Sequence variants of a minibinder against an ESAT-6-like protein from Bacillaceae

Target, the ESAT-6-like protein: MSLEIKVDPAAVQSLIEKARIIPGERMEEAISKLDALIDAVSDWKGDAKAEHDLASADLRKALVQTQALMEAMLATLDQAIEQMNETDEEMSSKFETKVDHYLADQ

Starting binder, 81 residues: SRERRRRTLAAVDHAERALARAGFGRDPDVRRLFALFRVVMAAKAPDDPESLPRAVASVERSGDPEVLRLLRQVEEARRRQ

Folding the sequences together gives this model.
């Protein structure tokens, strides 16, 4: 069924560490910049403001949900490294639950 | 299961598109993470005909040499089995 692929765990771990800053720093900064833009136009009026508010809220929700999914992806990669030296198993049920929540919340 | 894998692939694709809307579409760190995740998924699901092509396409978009090397290892391991 599953292949037992021997991949260098140190190489995979290095790539995981480089990626941690994305949800932890870079996406958090992007969300903060979006919040600043929302605040900057908070006293505007009219149909253009209403459209801006709807689009901004949709993007913010998508970014927060994506941030959570990326953290789950990183955790799943950590578990995959550990499992590469053990009997092969299915993907963690915790990750599948987070995928289900992501899809339900979009 | 097959349906769970389909939903997972869709969620990952959707998240990548959301990141592109926010200006991360060409970010090399983002591309590397998604490529790495898809390569690992392909390694863990060798009987899934969709996982390897998705990993290949993602690695091509990333251009990251370390993830490409991992993809090659996955491809070679599949040929030996």
């Amino acid at each position: 069924m599953s292949l037992e692929i021997k991949v260098d765990p140190a190489a995979v771990q290095s790539l995981i560490e480089k990626a941690r800053i994305i949800p932890g720093e870079r996406m958090e900064e992007a969300i903060s910049k979006l919040d600043a833009l929302i605040d900057a136009v908070s006293d505007w009026k009219g149909d253009a403001k209403a459209e801006h508010d709807l689009a901004s809220a949709d993007l913010r929700k998508a970014l927060v949900q994506t941030q959570a999914l990326m953290e789950a992806m990183l955790a799943t990669l950590d578990q995959a490294i550990e499992q590469m030296n053990e009997t092969d198993e299915e993907m963690s049920s915790k990750f599948e639950t987070k995928v289900d929540h992501y899809l339900a919340d979009q | 299961s097959r349906e769970r894998r389909r939903r997972t692939l869709a969620a990952v694709d959707h998240a990548e598109r959301a990141l592109a809307r926010a200006g991360f579409g060409r970010d090399p760190d983002v591309r590397r993470l998604f490529a790495l995740f898809r390569v690992v998924m392909a390694a863990k699901a060798p009987d899934d005909p969709e996982s390897l092509p998705r990993a290949v396409a993602s690695v091509e978009r990333s251009g990251d040499p370390e993830v490409l090397r991992l993809l090659r290892q996955v491809e070679e391991a599949r040929r030996r089995q």

The site was a largely nonpolar helical surface around target Ala19, Ile22, Met70, Met73 and Leu77, bordered by the charged Arg26 and Asp58. The binder covered it mainly with helices 1 and 2, while helix 4 lay near the target's N-terminal segment. All structures and binding effects described here were computed, not measured.

Each mutant was made from, and compared with, the best design up to that point, called the template. Mutations were carried forward only where stated. Mutated residues belong to the binder, and the partners they touched belong to the target.

The first mutant had aspartate in place of Pro46, a loop residue resting on Met1, and serine in place of Gln73, which grazed Lys6 and Val7 from helix 4. Predicted affinity was essentially unchanged. Asp46 found no lasting partner and Ser73 stayed marginal, suggesting that neither position contributed much.

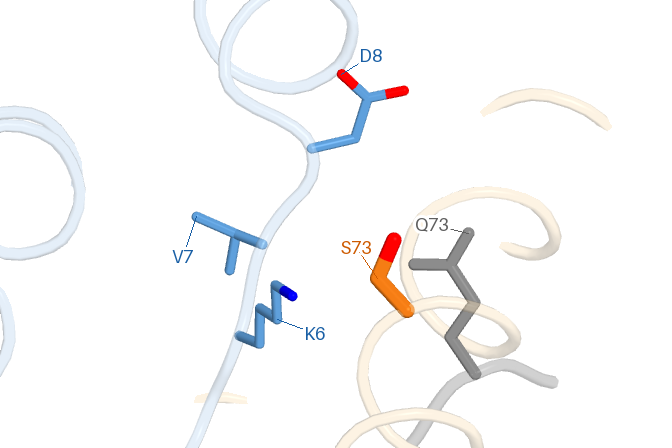
Serine in place of Gln73 near target Lys6, Val7 and Asp8, with the old side chain gray, the new one orange and target residues blue. Dashes in these pictures mark polar contacts in a single prediction; a bond that most other predictions lack is treated as absent in the text.

Valine was put in place of Arg21, which reached from helix 1 to Leu59 and formed a salt bridge with Asp58. By the model, binding was about as likely as before. Val21 kept neither contact, so the bridge appeared dispensable, as ion pairs exposed to water often are.

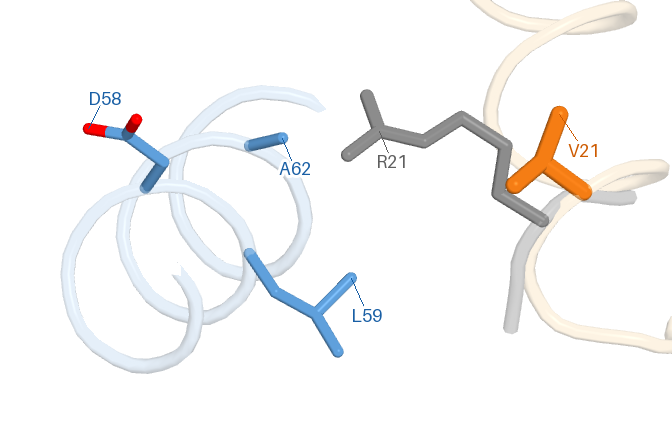
Valine in place of Arg21, with target Asp58, Leu59 and Ala62.

In helix 4, glutamine was tested in place of Glu66, which lay against Leu15. Predicted affinity rose, and this mutant became the template. Gln66 touched the same leucine with a side chain of similar size but no charge, and the contacts did not explain the gain.

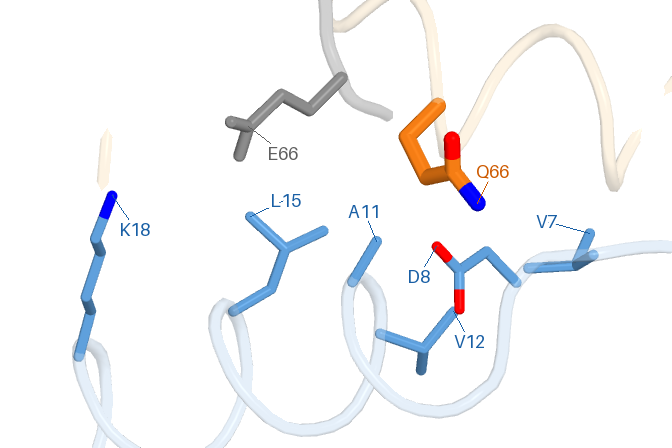
Glutamine in place of Glu66, with target Asp8, Leu15 and Lys18.

Asparagine in place of Asp29, which met Ile22 from helix 2, was combined with lysine in place of Leu70, then only brushing Ile5 and Val7. The model found this mutant far less likely to bind. Asn29 left Ile22, while Lys70 touched Val7 and hydrogen-bonded to the Lys6 backbone. Losing an acid near target Arg26 or bringing a charge against nonpolar residues could each have been costly.

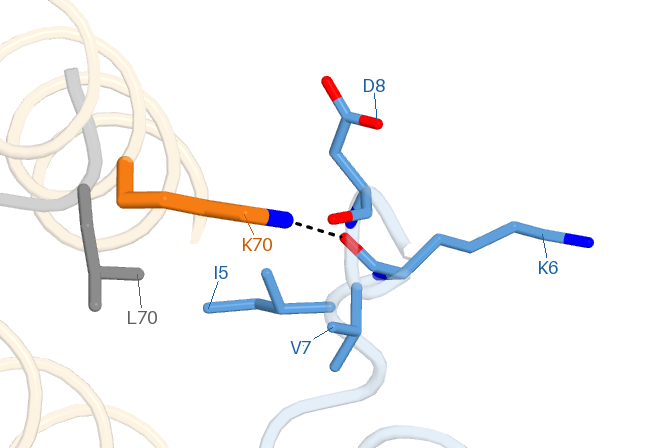
Lysine in place of Leu70, with target Ile5, Lys6, Val7 and Asp8.

Another mutant carried arginine in place of Ala15, which faced Thr66 from helix 1, and alanine in place of Gln73, then against Ile5. Predicted affinity fell steeply. Arg15 reached Gln65, Thr66 and Leu69, hydrogen-bonding to the first, while Ala73 made only faint contact. Binder Ala22 lost target Leu63, hinting that the long arginine displaced the end of helix 1.

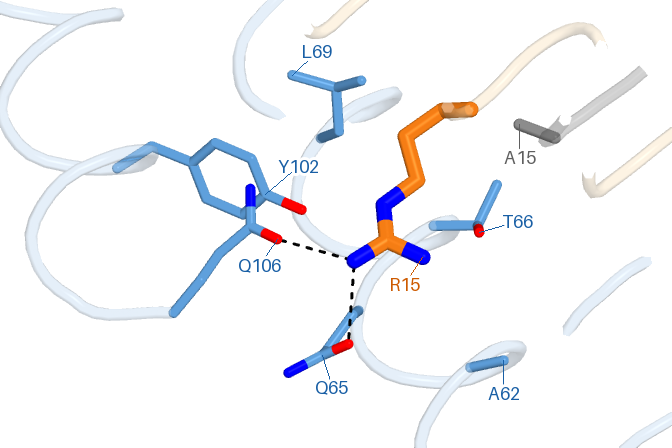
Arginine in place of Ala15, with target Gln65, Thr66 and Leu69.

Isoleucine was introduced in place of both Leu19, which touched Met27, Thr66 and Met70, and Lys44, which touched Ala80 and hydrogen-bonded to Gln83. There was little change in predicted affinity, although the binder shifted on the target. Ile19 kept the same partners, as might be expected of a similar hydrophobic residue, and Ile44 lay against Met1 and Ala80.

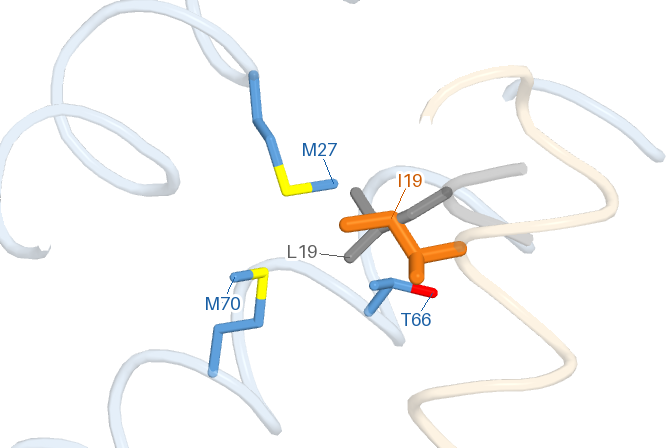
Isoleucine in place of Leu19, with target Met27, Thr66 and Met70.

Threonine in place of Ala11, which skimmed Leu69 from helix 1, was paired with phenylalanine in place of Leu33, which touched Ala19 from helix 2. This mutant was more likely to bind, by the model, and became the template. Thr11 settled against Leu69, and Phe33 spanned Ala19, Met70, Met73 and Leu74. The larger ring plausibly filled a hydrophobic hollow between target helices, although neither mutation was tested alone.

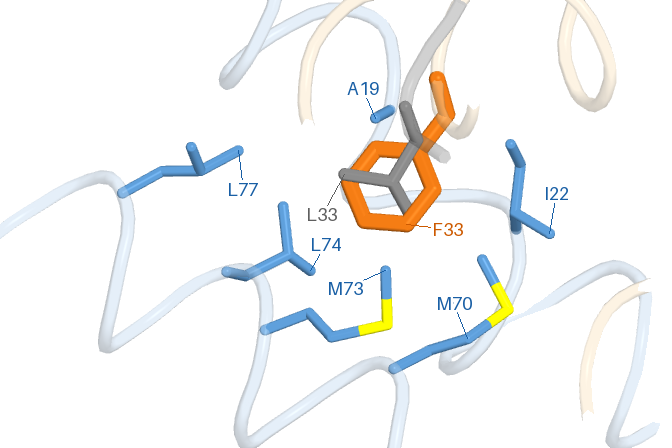
Phenylalanine in place of Leu33, with target Ala19, Met70, Met73 and Leu74.

One helical turn further on, tyrosine was put in place of Phe37, which covered Met73, Thr76 and Leu77. Predicted affinity held roughly steady. Tyr37 kept those partners, so there was apparently room for a hydroxyl but little to gain from it.

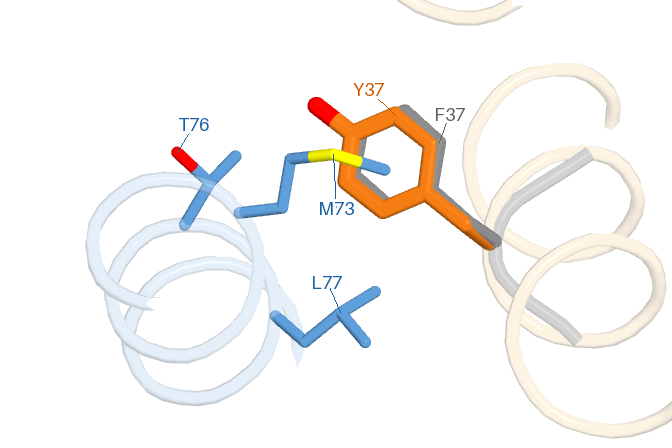
Tyrosine in place of Phe37, with target Met73, Thr76 and Leu77.

The next mutant had tyrosine in place of Phe33, in the hollow between Ala19 and Met70, and tryptophan in place of Phe34, which touched Met73. A large fall in predicted affinity followed. Both rings kept their partners, and Tyr33 added Ile22 and a hydrogen bond to the Met70 backbone. Burying a hydroxyl or accommodating the bulkier indole may have cost more than the new contacts returned.

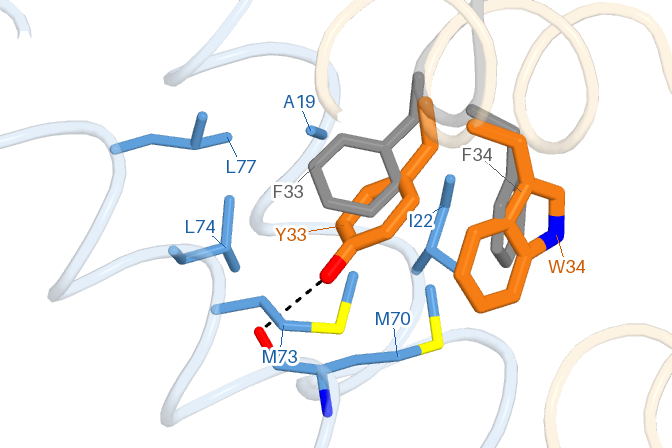
Tyrosine in place of Phe33 and tryptophan in place of Phe34, with target Ala19, Ile22, Met70 and Met73.

Aspartate in place of Phe33, in the same hollow, was combined with phenylalanine in place of Leu70, which touched Val7 and Val12. Binding became far less likely, by the model. The binder could not be placed reliably, so no new contacts could be assigned. A short, charged side chain would be expected to suit the hollow poorly, though Phe70 may also have contributed.

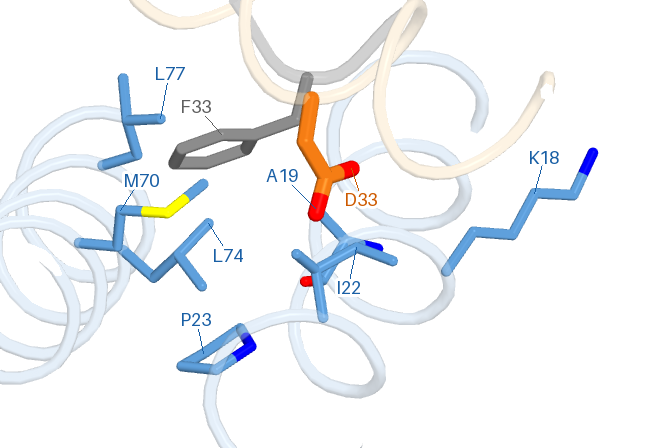
Aspartate in place of Phe33, with target Ala19, Ile22, Met70 and Leu74.

Threonine was put in place of Ala18, which sat loosely by Ala62, Leu63 and Thr66, and glutamate was restored in place of Gln66, beside Leu15. Predicted affinity rose, and both mutations entered the template. Thr18 fitted against Ala62 and Leu63, while Glu66 kept Leu15 and formed a salt bridge with Lys18. Binder Arg69 also paired with target Asp8. Since glutamine had earlier outperformed glutamate, closer packing by Thr18 seemed the likelier cause, but it was not isolated.

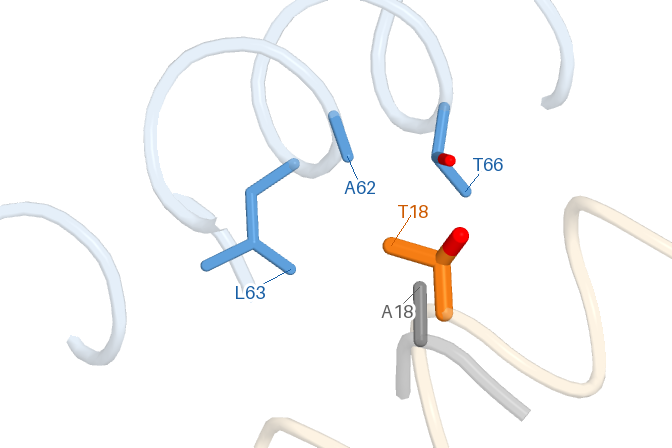
Threonine in place of Ala18, with target Ala62, Leu63 and Thr66.

In helix 1, tyrosine in place of Arg7, which had no regular partner, accompanied arginine in place of Ala15, now in light contact with Thr66 and Leu69. The model rated this mutant less likely to bind. Tyr7 remained unengaged. Arg15 pressed on Thr66 and Leu69, but binder Thr11, Thr18 and Arg21 lost contacts, again suggesting that bulk at position 15 unseated the helix.

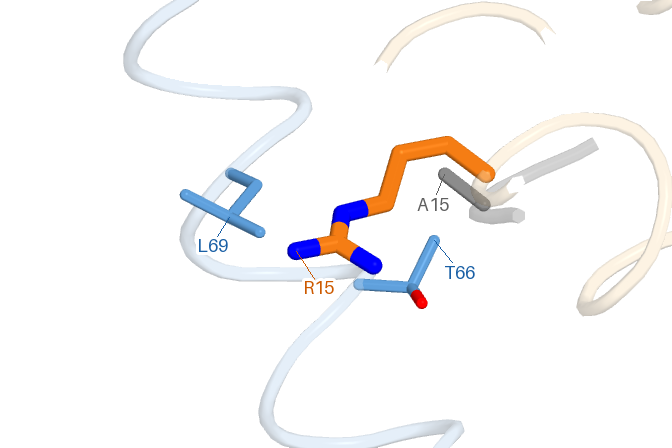
Arginine in place of Ala15, with target Thr66 and Leu69.

Aspartate was tested in place of Lys44, which paired with Glu4 and touched Ala80 and Met91, along with histidine in place of Arg69, the partner of Asp8. Predicted affinity hardly moved. Both salt bridges disappeared, while Asp44 met Met1 and hydrogen-bonded to the Ser2 backbone. These peripheral ion pairs were probably replaceable.

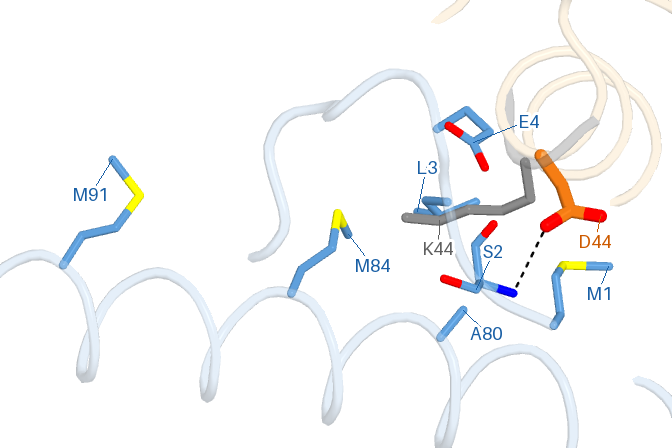
Aspartate in place of Lys44, with target Met1, Ser2, Glu4, Ala80 and Met91.

Glutamate in place of Asp27, a loop residue salt-bridged to Arg26, came with glycine in place of Val30, which rested on Ile22. Predicted affinity dropped sharply. Both new residues retained only a trace of those contacts. The longer acid may have fitted Arg26 poorly, and glycine, which removes a nonpolar side chain and favors flexibility, may have loosened helix 2.

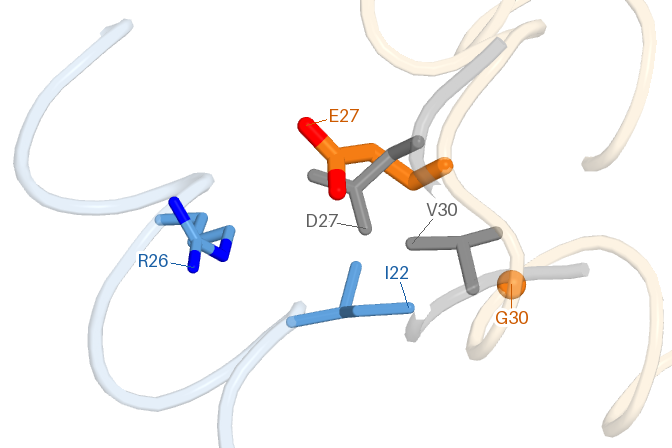
Glutamate in place of Asp27 and glycine in place of Val30, with target Ile22 and Arg26.

A further mutant had alanine in place of Thr11, which touched Leu69, and leucine in place of Lys44, which engaged Glu4, Ala80 and Met91. By the model, it was about as likely to bind as the template. Ala11 met Tyr102 and Leu103 instead, and Leu44 only grazed Ala80 and Met84. This indirectly suggested that Phe33 had mattered more than Thr11 in their shared gain.

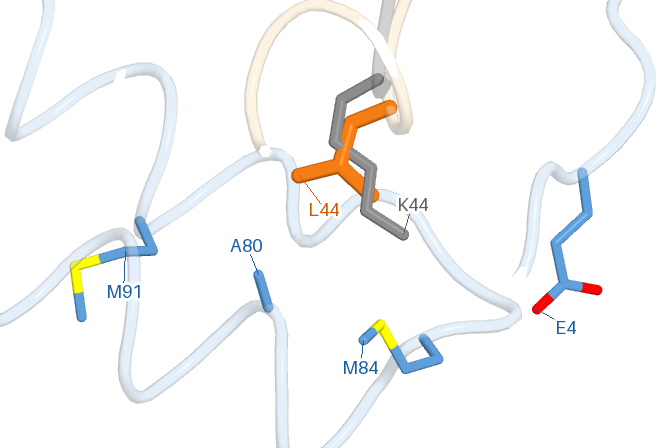
Leucine in place of Lys44, with target Glu4, Ala80, Met84 and Met91.

Tryptophan in place of Pro46, now against Ile5, was paired with leucine in place of Gln73, which touched Val7 and hydrogen-bonded to the Asp8 backbone. Predicted affinity stayed about level. Trp46 hydrogen-bonded to Ser92, and Leu73 lay on Ile5 and Val7. Binder helix 1 gained contacts near the target's C-terminus but lost others, perhaps an even exchange.

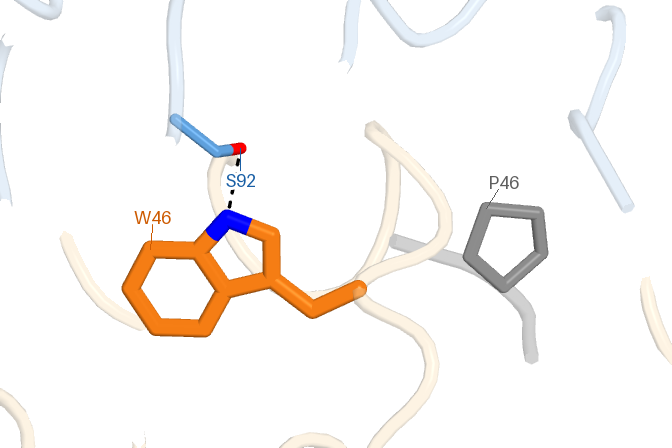
Tryptophan in place of Pro46 near target Ser92, with the old binder superimposed on the new pose.

Alanine was put in place of Arg4, then without a stable partner, and leucine in place of Phe33, which spanned Ala19, Met70, Met73 and Leu74. Predicted affinity fell. Ala4 merely brushed Ser92 and Glu96, and Leu33 kept the ring's partners except Met70. Less complete filling of the hollow was the probable reason, consistent with the earlier exchange in the opposite direction.

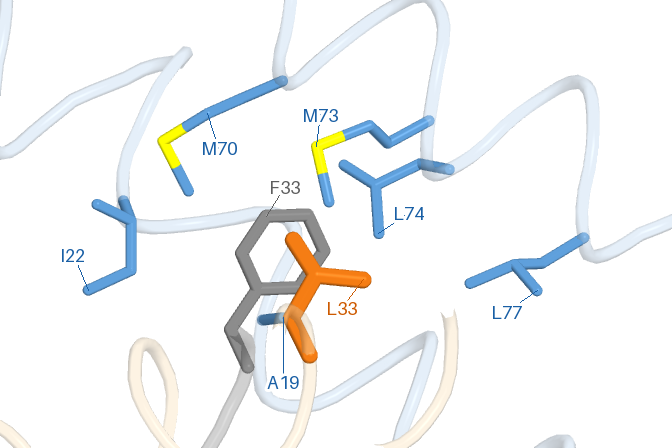
Leucine in place of Phe33, with target Ala19, Met70, Met73 and Leu74.

Tyrosine in place of Phe37, still over Met73, Thr76 and Leu77, was combined with serine in place of Arg69, which paired with Asp8. The modelled likelihood of binding was much the same. Tyr37 lost Thr76 and Ser69 had no lasting partner, so ring contact with Met73 and Leu77 appeared sufficient.

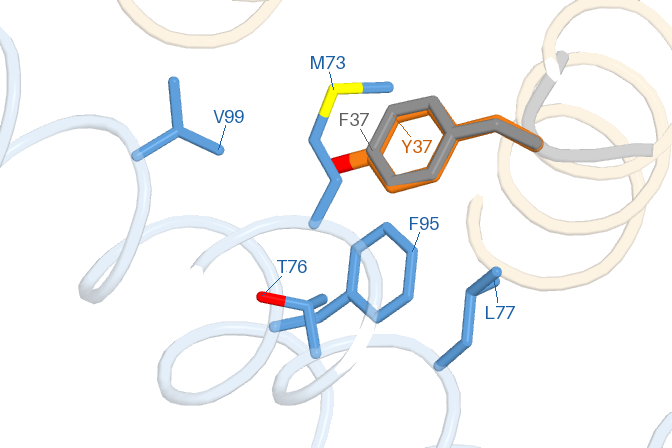
Tyrosine in place of Phe37, with target Met73, Thr76, Leu77 and Phe95.

Glutamine was tested alone in place of Arg69, the helix 4 partner of Asp8. No appreciable change in predicted affinity resulted. Gln69 did not engage the target, which pointed more directly to this salt bridge contributing little.

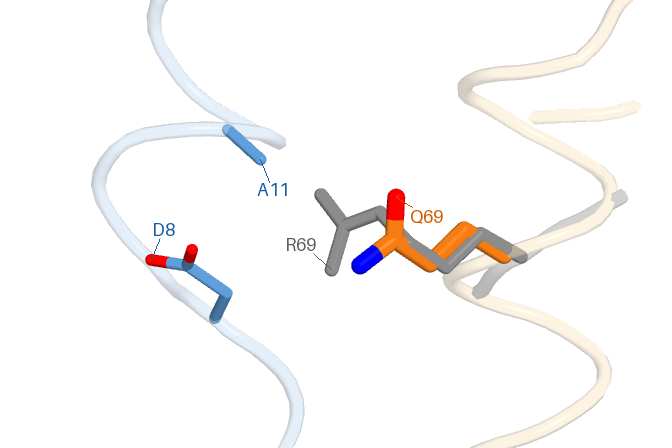
Glutamine in place of Arg69, with target Asp8 and Ala11.

The best design overall was the template that had acquired Thr18: SRERRRRTLATVDHAERTLARAGFGRDPDVRRFFALFRVVMAAKAPDDPESLPRAVASVERSGDPEVLRLLRQVEEARRRQ

It differed from the start by threonine in place of Ala11, threonine in place of Ala18 and phenylalanine in place of Leu33, position 66 having returned to glutamate. By the model, it was far more likely to bind than the start, and its interface was predicted with confidence.

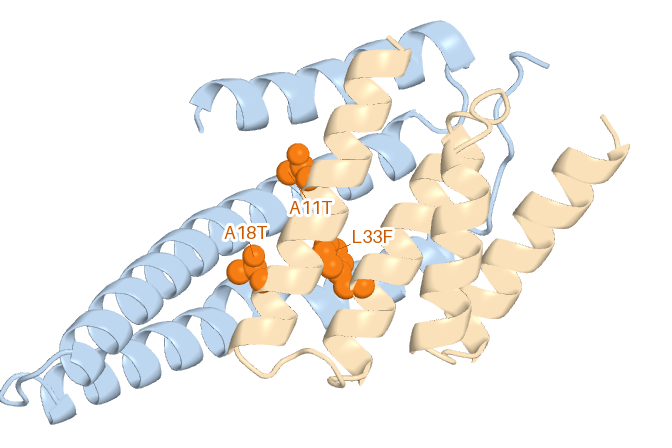
The final complex, with the target pale blue, the binder pale orange and side chains that differ from the start as orange spheres.

The predictions favored a hydrophobic face on binder helix 2, although most evidence came from paired mutations. Phenylalanine did best at position 33, among target Ala19, Met70, Met73 and Leu74, and was supported by binder Val30, Phe34 and either phenylalanine or tyrosine at 37. Along helix 1, they favored a small residue at 15, threonine at 18 against target Ala62 and Leu63, and leucine or isoleucine at 19. Binder positions 21, 44, 46 and 69 tolerated the replacements tried, including those that removed salt bridges. The predictions argued against smaller or more polar residues at 33 and against arginine at 15. With less certainty about individual causes, they also favored keeping binder Asp27 and Asp29 beside target Arg26, and avoiding glycine at 30, tryptophan at 34, and lysine or phenylalanine at 70.